# Side-chain replacements in an antibody Fv against DhaL

The site on DhaL, a dihydroxyacetone kinase subunit from a Sebaldella species, posed a mixed chemical problem. Its helices presented nonpolar side chains among arginines and lysines, while its loops offered aspartates and exposed glycine backbone. An antibody Fv had to cover this surface without leaving charges or polar groups buried and unpaired.

Target sequence: MNEINETFLELLEKISDAIIENESMLTELDRKIGDSDHGINMKRGFEAVKKEIDTYKDIPISDILTKCAMTLITNVGGASGPLYGTAFMKAGMELKGKSNEEVLQNEVLYEAFSAAVKGVKDRGKAEIGDKTMIDVLEPVMEEFGKFQNCKDKRQIMEHLEEVGREKLEYTKMIAAKKGRASYLGERSIGTEDPGACSSYIILKTIKDNLK

Starting Fv: VH: EVKLEESGGGLVQPGGSMKLSCAASGFDIEEHEIDWVRQSPEKGLEWVAEILIFGNFAAIHYAESVKGRFTVSRDDSKSSVYLQMNSLRAEDTGIYYCSGEEQDYWGQGTLVTVSA VL: QVVLTQSPGIMSASPGEKVTITCSASSSVHSVYWFQQKPGTSPKLWIYSTSHWLSGVPARFRGSGSGTSYSLTISRMEAEDAATYYCQQKDGHIATFGGGTKLEIK

The two are predicted to dock like this:
């Protein structure tokens, strides 16, 4: 197993741990406006991913992502399973045929992230302002697009994490127009969107665990 | 505007087989979750199976009471989901519904009677 | 795995009467959904996630509960409320329903 794959699997384990550790907080956000199960569902999915990490050794990063996607689709449940499964699948498919060294290039990562965001938008039928994970993912993706000539990945990730945090906080101020929370209309204002929050946790974990 | 329509029910002997269809209109089954739920006077509503379609992949889950006997499949070109029921038993008798979007949309149901 | 037990199985109530239907889980669940079904029709989602009502559900309906104990309350029974009510829980992709409560008007 080469060093890039090992680093990626360590990051995937850290992401999994962060989601699992935040189960109660994500579920409490979801209790206020959704199905009361976002954290529980996400924990179940990422526990399954953790159990499979050892089987990901010596396979391409593209295959790791698509295998994660299938595990999440199978185990997460609720609306989040298909949405996160789509994100991982589309990113993995975009990386097909890329070497590990190519995967580190900002343009390659941007195209994979853009494919993920487009896939989630298409599946969830969401737009900016609908109070979904798209309200974090799309602005972060657009900001990443501006850094194609920057080699300092830590500086990039610190900026992206700041954008993600600000966009997550903004979801608190808007009414849900998609998903279960849309049944509440204006009663959904005042709570951060659970899917946006779990997306932000993933982003923050990537930032905190860069090598 | 979303519509689900079940068909294929009828009378079948114990041990027999039957295939139900769920035709969807007003949304794309390739991107949505579809459930099979049945109803009998004795048990009320009972969840049977779920299919989550995801491109060429589908995540499919079954109730323990039907696992190994029932199989869910799809035909994207017809916007349809199918429930293949094998080794049917008297307790499988009931009205079979398909439902979508976390049971917010329900078809009219199709009656399956398993009787000797 | 989780068994939902509804009580009572059948009940009658006069107009204006308070009605409480219970849903008991064999182990702790995160929330419960309520469906209303009138004769000859398909079930309708009525209450989601224990206490969140859908548009068009009359204000006299309330859902509550936590852990293993959940209820659906009608503060003042009306003739149109006569129906069968089912509770449901989901655990990931796996769902289970209660046995139903048939509510009749006196």
């Amino acid at each position: 197993m080469n060093e890039i794959n090992e680093t990626f699997l360590e990051l995937l384990e850290k992401i999994s741990d962060a989601i699992i550790e935040n189960e109660s907080m994500l579920t409490e956000l979801d209790r206020k406006i959704g199905d009361s199960d976002h954290g529980i569902n996400m924990k179940r999915g990422f526990e399954a991913v953790k159990k499979e990490i050892d089987t990901y050794k010596d396979i391409p990063i593209s295959d790791i992502l698509t295998k994660c996607a299938m595990t999440l689709i199978t185990n997460v449940g609720g609306a989040s399973g298909p949405l996160y499964g789509t994100a991982f699948m589309k990113a993995g498919m975009e990386l097909k045929g890329k070497s590990n060294e190519e995967v580190l290039q900002n343009e390659v990562l941007y195209e994979a992230f853009s494919a993920a965001v487009k896939g989630v938008k298409d599946r969830g039928k969401a737009e900016i302002g609908d109070k979904t994970m798209i309200d974090v993912l799309e602005p972060v993706m657009e900001e990443f697009g501006k850094f194609q000539n920057c080699k300092d990945k830590r500086q990039i990730m610190e900026h992206l994490e700041e954008v993600g945090r600000e966009k997550l906080e903004y979801t608190k101020m808007i009414a849900a127009k998609k998903g279960r929370a849309s049944y509440l209309g204006e009663r959904s204002i005042g709570t951060e969107d659970p899917g946006a929050c779990s997306s932000y946790i993933i982003l923050k974990t990537i930032k905190d665990n860069l090598k | 505007e979303v519509k689900l329509e079940e068909s294929g029910g009828g009378l079948v002997q114990p041990g027999g087989s039957m295939k139900l269809s769920c035709a969807a209109s007003g949304f794309d089954i390739e991107e949505h979750e579809i459930d099979w739920v049945r109803q009998s006077p004795e048990k009320g509503l009972e969840w049977v199976a779920e299919i989550l379609i995801f491109g060429n992949f589908a995540a499919i889950h079954y109730a323990e009471s039907v696992k190994g006997r029932f199989t869910v499949s799809r035909d994207d070109s017809k916007s349809s989901v199918y429930l293949q029921m094998n080794s049917l038993r008297a307790e499988d008798t009931g009205i079979y519904y398909c439902s979508g979007e976390e049971q917010d949309y329900w078809g009219q149901g199709t009656l399956v009677t398993v009787s000797a | 795995q989780v068994v939902l037990t509804q009580s009572p199985g059948i009940m009658s109530a006069s107009p204006g009467e308070k009605v409480t239907i219970t849903c008991s889980a064999s182990s702790s669940v995160h929330s419960v959904y309520w469906f209303q079904q009138k004769p000859g029709t398909s079930p309708k989602l009525w209450i989601y996630s224990t206490s969140h009502w859908l548009s068009g559900v009359p204000a006299r309906f309330r859902g509550s509960g936590s852990g293993t104990s959940y209820s659906l309350t009608i503060s003042r029974m009306e003739a149109e409320d006569a129906a069968t009510y089912y509770c449901q829980q989901k655990d990931g992709h796996i769902a289970t329903f209660g046995g139903g409560t048939k509510l009749e008007i006196k």

Residues are numbered sequentially along each chain, not by an antibody convention. Each variant was compared with the template, the best design up to that point. All structures and changes in binding came from a computational model, and none was measured.

## 1. Heavy-chain G55E

Heavy-chain G55, in CDR-H2, had no consistent contact with the target. Predicted affinity for the G55E variant went up, and it became the template.

The glutamate formed a salt bridge with target K90. Several neighbouring contacts shifted too, but the likeliest source of the gain was this charge pair, made from a position that had previously offered no side chain.

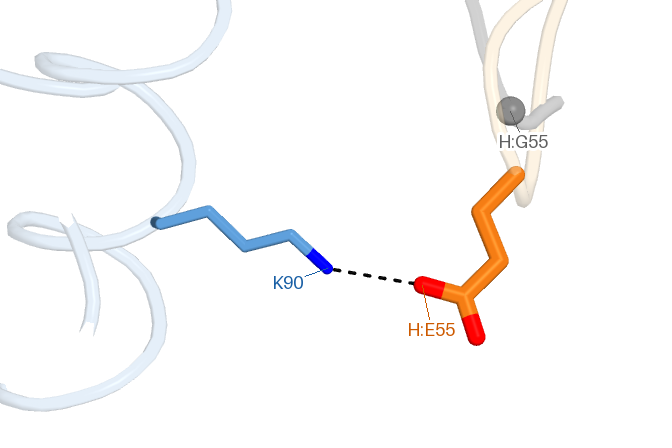
Heavy-chain G55E with target K90, showing the old residue in gray, the new side chain in orange and the target in blue. Dashes in these pictures mark polar contacts in a single prediction; the description keeps to bonds found in a majority of the models.

## 2. Heavy-chain L52F

Heavy-chain L52, also in CDR-H2, rested against target P82. In a word, the prediction for L52F was worse, so leucine stayed.

The ring reached target I73 and R123 as well as P82. However, heavy-chain I53 lost its backbone hydrogen bond to R123, and heavy-chain F54 came away from P82. I suspect the larger residue made its extra contacts by crowding its neighbours.

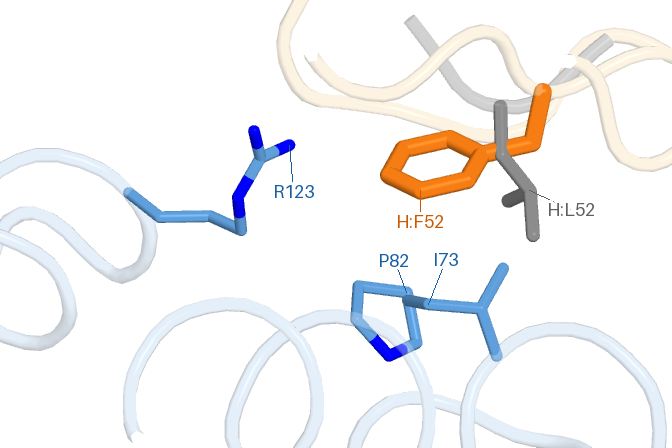
Heavy-chain L52F with target I73, P82 and R123.

## 3. Light-chain H93Y

Light-chain H93, in CDR-L3, hydrogen-bonded to the backbone of target I73 and T74 and lay against G77. In the modelled complex, H93Y bound far less favorably than the template and was dropped.

Tyrosine bonded to the backbone of target T74 and N75 and leaned on both, giving up I73 and G77. The compact imidazole probably fitted this helix end in a way the longer phenol could not reproduce.

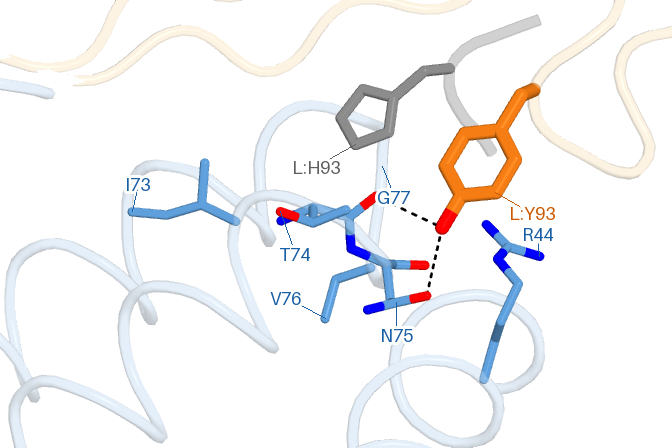
Light-chain H93Y with target R44 and the stretch from I73 to G77.

## 4. Light-chain S49H

Light-chain S49, in CDR-L2, sat against target D35 and hydrogen-bonded to S36 and the backbone of G34. S49H was predicted to leave the Fv a poorer binder than the template, and serine was kept.

Histidine touched target R31, G34, D35 and S36 and bonded to the R31 backbone, but the original hydrogen bonds were gone. Broader contact apparently could not make up for a small hydroxyl placed close to the loop.

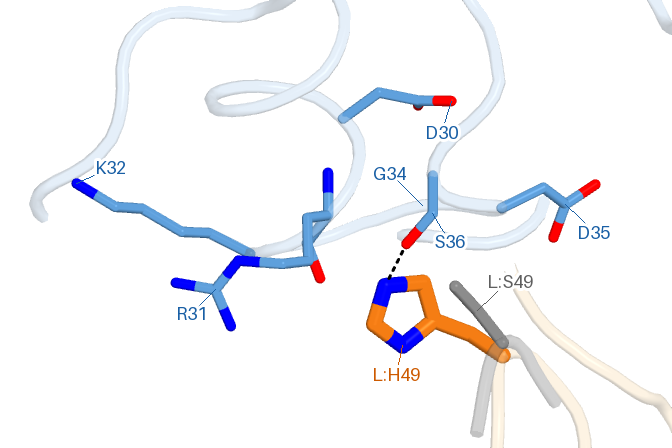
Light-chain S49H with target R31, G34, D35, S36 and nearby residues.

## 5. Light-chain G92Q

Light-chain G92, in CDR-L3, only grazed target N41, R44 and V76 to G78. Compared with the template, G92Q was predicted to reduce affinity sharply, and it was discarded.

Glutamine found no lasting partner. On either side, light-chain D91 lost its salt bridge to target R44, and light-chain H93 lost its bond to the I73 backbone. Glycine may have allowed a close approach or a loop conformation that glutamine disturbed.

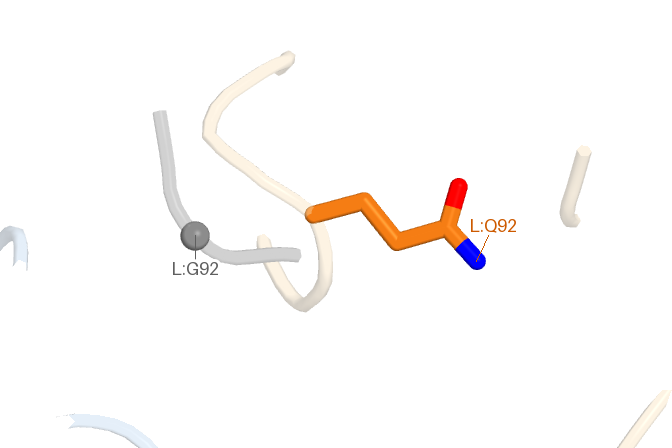
Light-chain G92Q, with the old binder laid onto the new pose and no target residue near enough to draw.

## 6. Heavy-chain L52T

This replacement returned to heavy-chain L52 and its contact with target P82. Predicted affinity for the L52T variant went down, leaving the template unchanged.

Threonine still touched P82, although heavy-chain F54 lost contact with target P82 and R123. A hydroxyl with no evident partner was plausibly a poor match for this nonpolar surface.

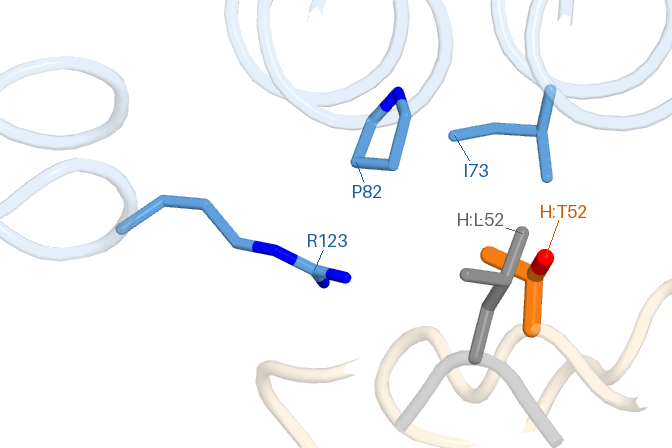
Heavy-chain L52T with target I73, P82 and R123.

## 7. Heavy-chain F54V

Heavy-chain F54, in CDR-H2, lay against target I73, P82 and R123. The computed verdict on F54V was better, and it joined G55E in the template.

Valine kept I73 and P82 and exchanged R123 for T86. Heavy-chain L52 regained target I73, and heavy-chain E30 made a backbone hydrogen bond to R123. A smaller nonpolar residue probably let the loop settle more comfortably. Heavy-chain E31 also paired with target K125, but that bridge had appeared in unsuccessful variants too, so it was a weak explanation.

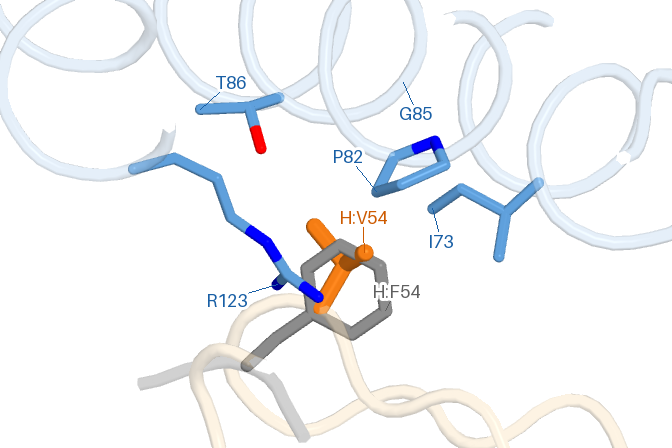
Heavy-chain F54V with target I73, P82, G85, T86 and R123.

## 8. Light-chain D91Y

Light-chain D91, in CDR-L3, formed a salt bridge with target R44. In the model, D91Y bound about as favorably as the template, which retained aspartate.

Tyrosine lay against the same arginine. Aromatic rings often associate well with arginine, so this contact may have compensated for the missing charge pair.

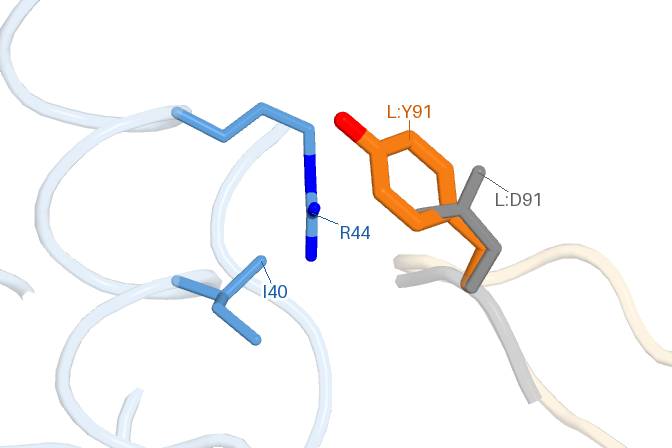
Light-chain D91Y with target I40 and R44.

## 9. Heavy-chain F57I

Heavy-chain F57, in CDR-H2, covered target M70 and I73. F57I was predicted to make a poorer binder than the template and was not carried forward.

Isoleucine touched the same residues, but heavy-chain L52 lost target I73, and heavy-chain E30 and I53 lost their backbone hydrogen bonds to R123. The broad ring may have suited the methionine while also holding the surrounding loop in place.

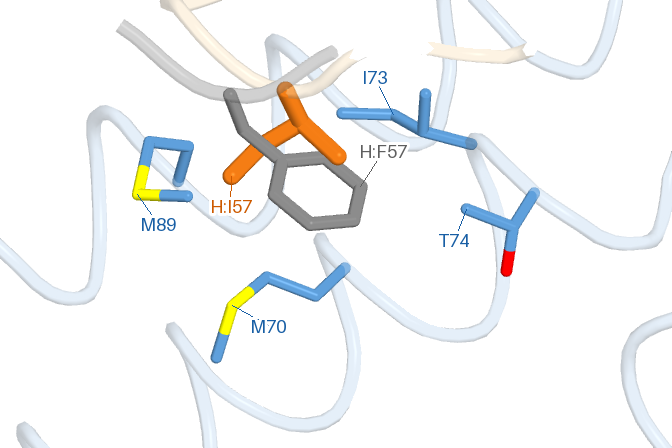
Heavy-chain F57I with target M70, I73, T74 and M89.

## 10. Light-chain H52K

Light-chain H52, in CDR-L2, hydrogen-bonded to the backbone of target R31 and K32 and touched L184. H52K was predicted to roughly preserve the template's affinity, and histidine stayed.

Lysine kept the bond to R31 and ran alongside target K32, I33 and L184. It could apparently supply both a hydrogen-bond donor and some nonpolar surface, much as histidine had.

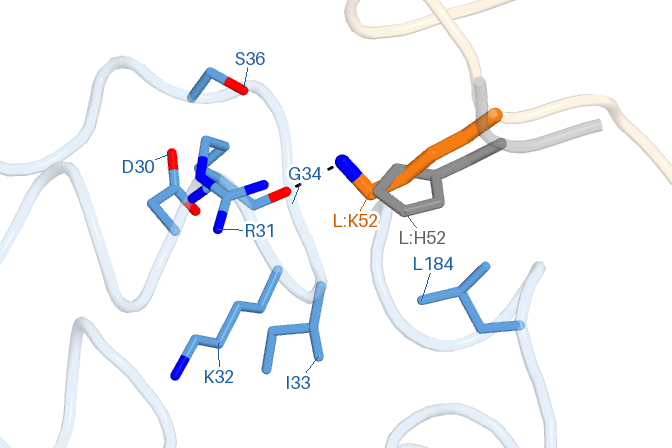
Light-chain H52K with target R31, K32, I33, L184 and nearby residues.

## 11. Light-chain W53L

Light-chain W53, in CDR-L2, leaned on target R187. Predicted affinity for the W53L variant stayed about the same, and the template was kept.

Leucine made no persistent target contact, while light-chain H30 picked up target S36 and D37. Either the tryptophan had contributed little, or those new contacts offset its loss.

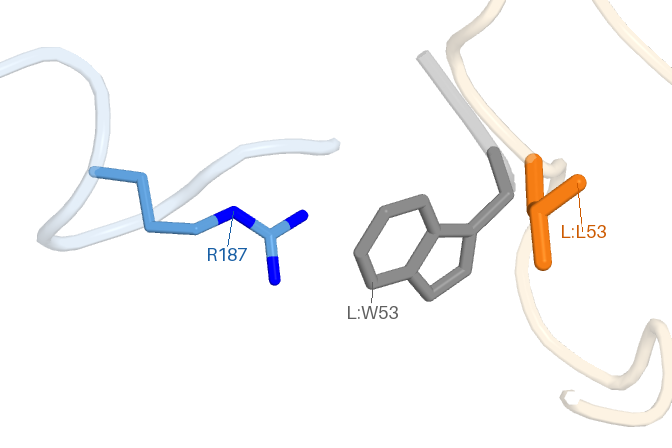
Light-chain W53L with target R187.

## 12. Heavy-chain I53V

Heavy-chain I53, in CDR-H2, met target R123 through a backbone hydrogen bond. I would sum up the prediction for I53V as neutral, and isoleucine remained.

Valine made the same bond. With the interaction running through the backbone, trimming the side chain presumably changed little that the target could sense.

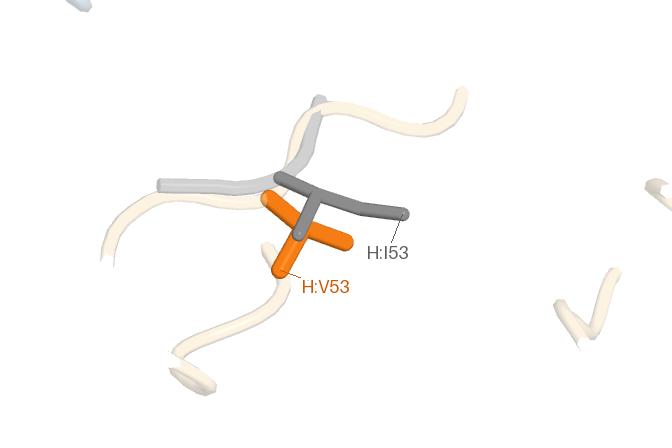
Heavy-chain I53V, with no target residue near enough to draw.

## 13. Heavy-chain E102N

Heavy-chain E102, in CDR-H3, formed a salt bridge with target R180 and touched G78, but also sat near the like charge of D35. The modelled E102N variant bound about as favorably as the template and was not adopted.

Asparagine only brushed R180. Removing the charge eliminated an attraction and a repulsion together, and the two may have roughly cancelled.

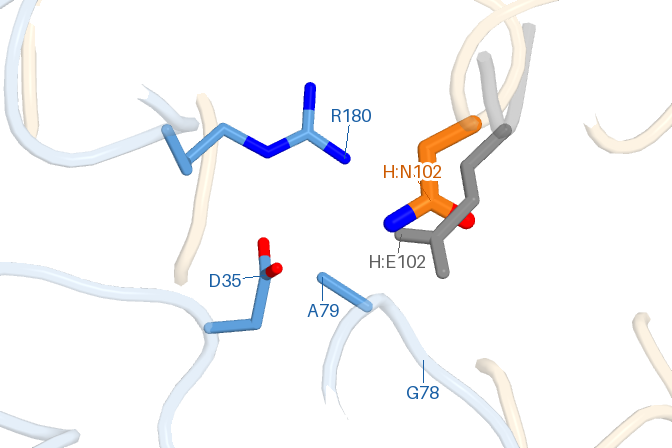
Heavy-chain E102N with target D35, G78, A79 and R180.

## 14. Heavy-chain D104K

Heavy-chain D104, in CDR-H3, made a salt bridge with target R180 and a hydrogen bond to Y183. D104K was predicted to leave binding essentially unchanged from the template, so aspartate stayed.

Lysine lost both interactions and lay against Y183, while heavy-chain E102 engaged R180 more closely. That rearrangement may have cushioned the charge reversal. Either way, this particular salt bridge appeared dispensable.

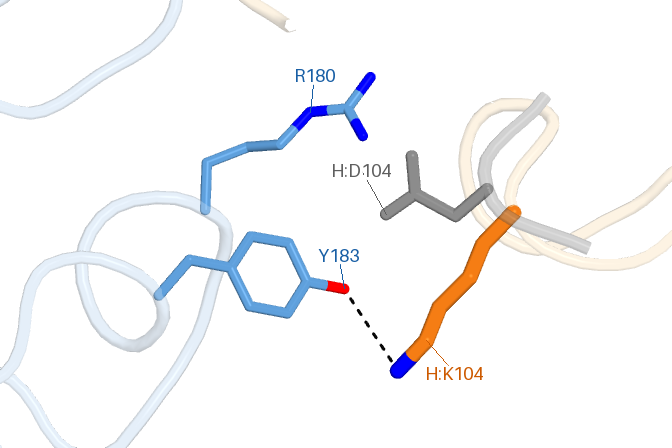
Heavy-chain D104K with target R180 and Y183.

## 15. Heavy-chain V54Q

Heavy-chain V54 nestled against target I73, P82 and T86. Relative to the template, V54Q was predicted to reduce affinity greatly, and valine was retained.

Glutamine kept I73 and T86, even hydrogen-bonding to the latter, but lost P82. Heavy-chain E30 also lost its bond to target R123, and light-chain H93 its bond to I73. The new hydrogen bond probably could not repay the cost of putting a long polar side chain on a largely nonpolar patch.

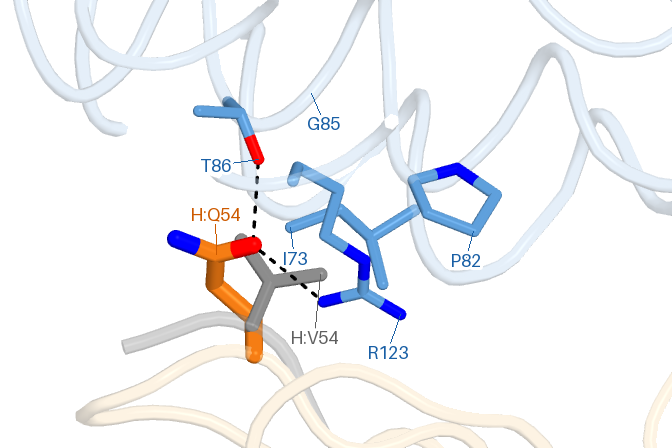
Heavy-chain V54Q with target I73, P82, G85, T86 and R123.

## 16. Light-chain H52Y

Light-chain H52 still bonded to the backbone of target R31 and K32 and touched L184. Predicted affinity for the H52Y variant held about level, and the template did not change.

Tyrosine preserved all of these interactions and also lay along K32. Taken with the lysine variant, this suggested a position tolerant of different shapes, at least among side chains able to donate a hydrogen bond.

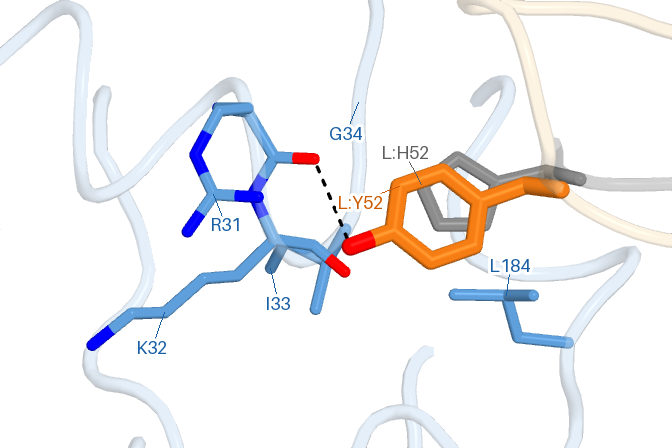
Light-chain H52Y with target R31, K32, I33, G34 and L184.

## 17. Heavy-chain L52V

In the template carrying valine at position 54, heavy-chain L52 touched both target I73 and P82. In a word, L52V was computed to be better, and it became the template.

Valine kept both partners, so the contacts alone did not explain the gain. Given the results for phenylalanine and for threonine, which is about the size of valine, I infer that the position favored something both compact and nonpolar. Those variants had been built with heavy-chain F54, however, so the comparison was imperfect.

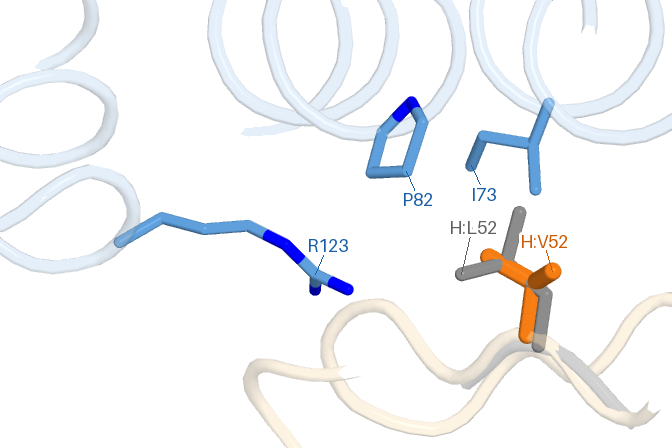
Heavy-chain L52V with target I73, P82 and R123.

## The resulting design

The best design overall carried heavy-chain L52V/F54V/G55E, all in CDR-H2, with the light chain unchanged. It was predicted to bind far better than the starting Fv, and its interface was modelled with confidence.

Final Fv: VH: EVKLEESGGGLVQPGGSMKLSCAASGFDIEEHEIDWVRQSPEKGLEWVAEIVIVENFAAIHYAESVKGRFTVSRDDSKSSVYLQMNSLRAEDTGIYYCSGEEQDYWGQGTLVTVSA VL: QVVLTQSPGIMSASPGEKVTITCSASSSVHSVYWFQQKPGTSPKLWIYSTSHWLSGVPARFRGSGSGTSYSLTISRMEAEDAATYYCQQKDGHIATFGGGTKLEIK

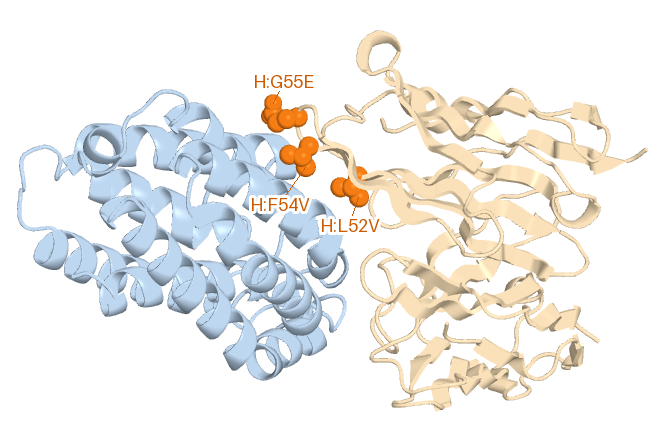
The whole final complex, with the target in pale blue, the binder in pale orange and the side chains that differ from the start as orange spheres.

## What this target wants from a binder

On the helical patch around target I73 and P82, the predictions favored compact nonpolar residues, with valine the best tried at heavy-chain 52 and 54. Aromatic bulk or polar groups did less well at both. Beside them, the model preferred the ring of heavy-chain F57 over target M70 and I73, and a glutamate at heavy-chain 55 to meet target K90.

Along the target's loops and exposed backbone, the predictions favored keeping light-chain S49 for its hydrogen bonds to G34 and S36, light-chain H93 for the backbone near T74, and glycine at light-chain 92. A larger residue was predicted to weaken binding at each position, severely at 92 and 93.

Light-chain 52, 53 and 91 and heavy-chain 53, 102 and 104 tolerated the replacements tried, even when a salt bridge to target R44 or R180 was lost. Overall, the predictions favored a close fit in CDR-H2 and undisturbed backbone hydrogen bonds, and argued against adding bulk merely to touch more of the target.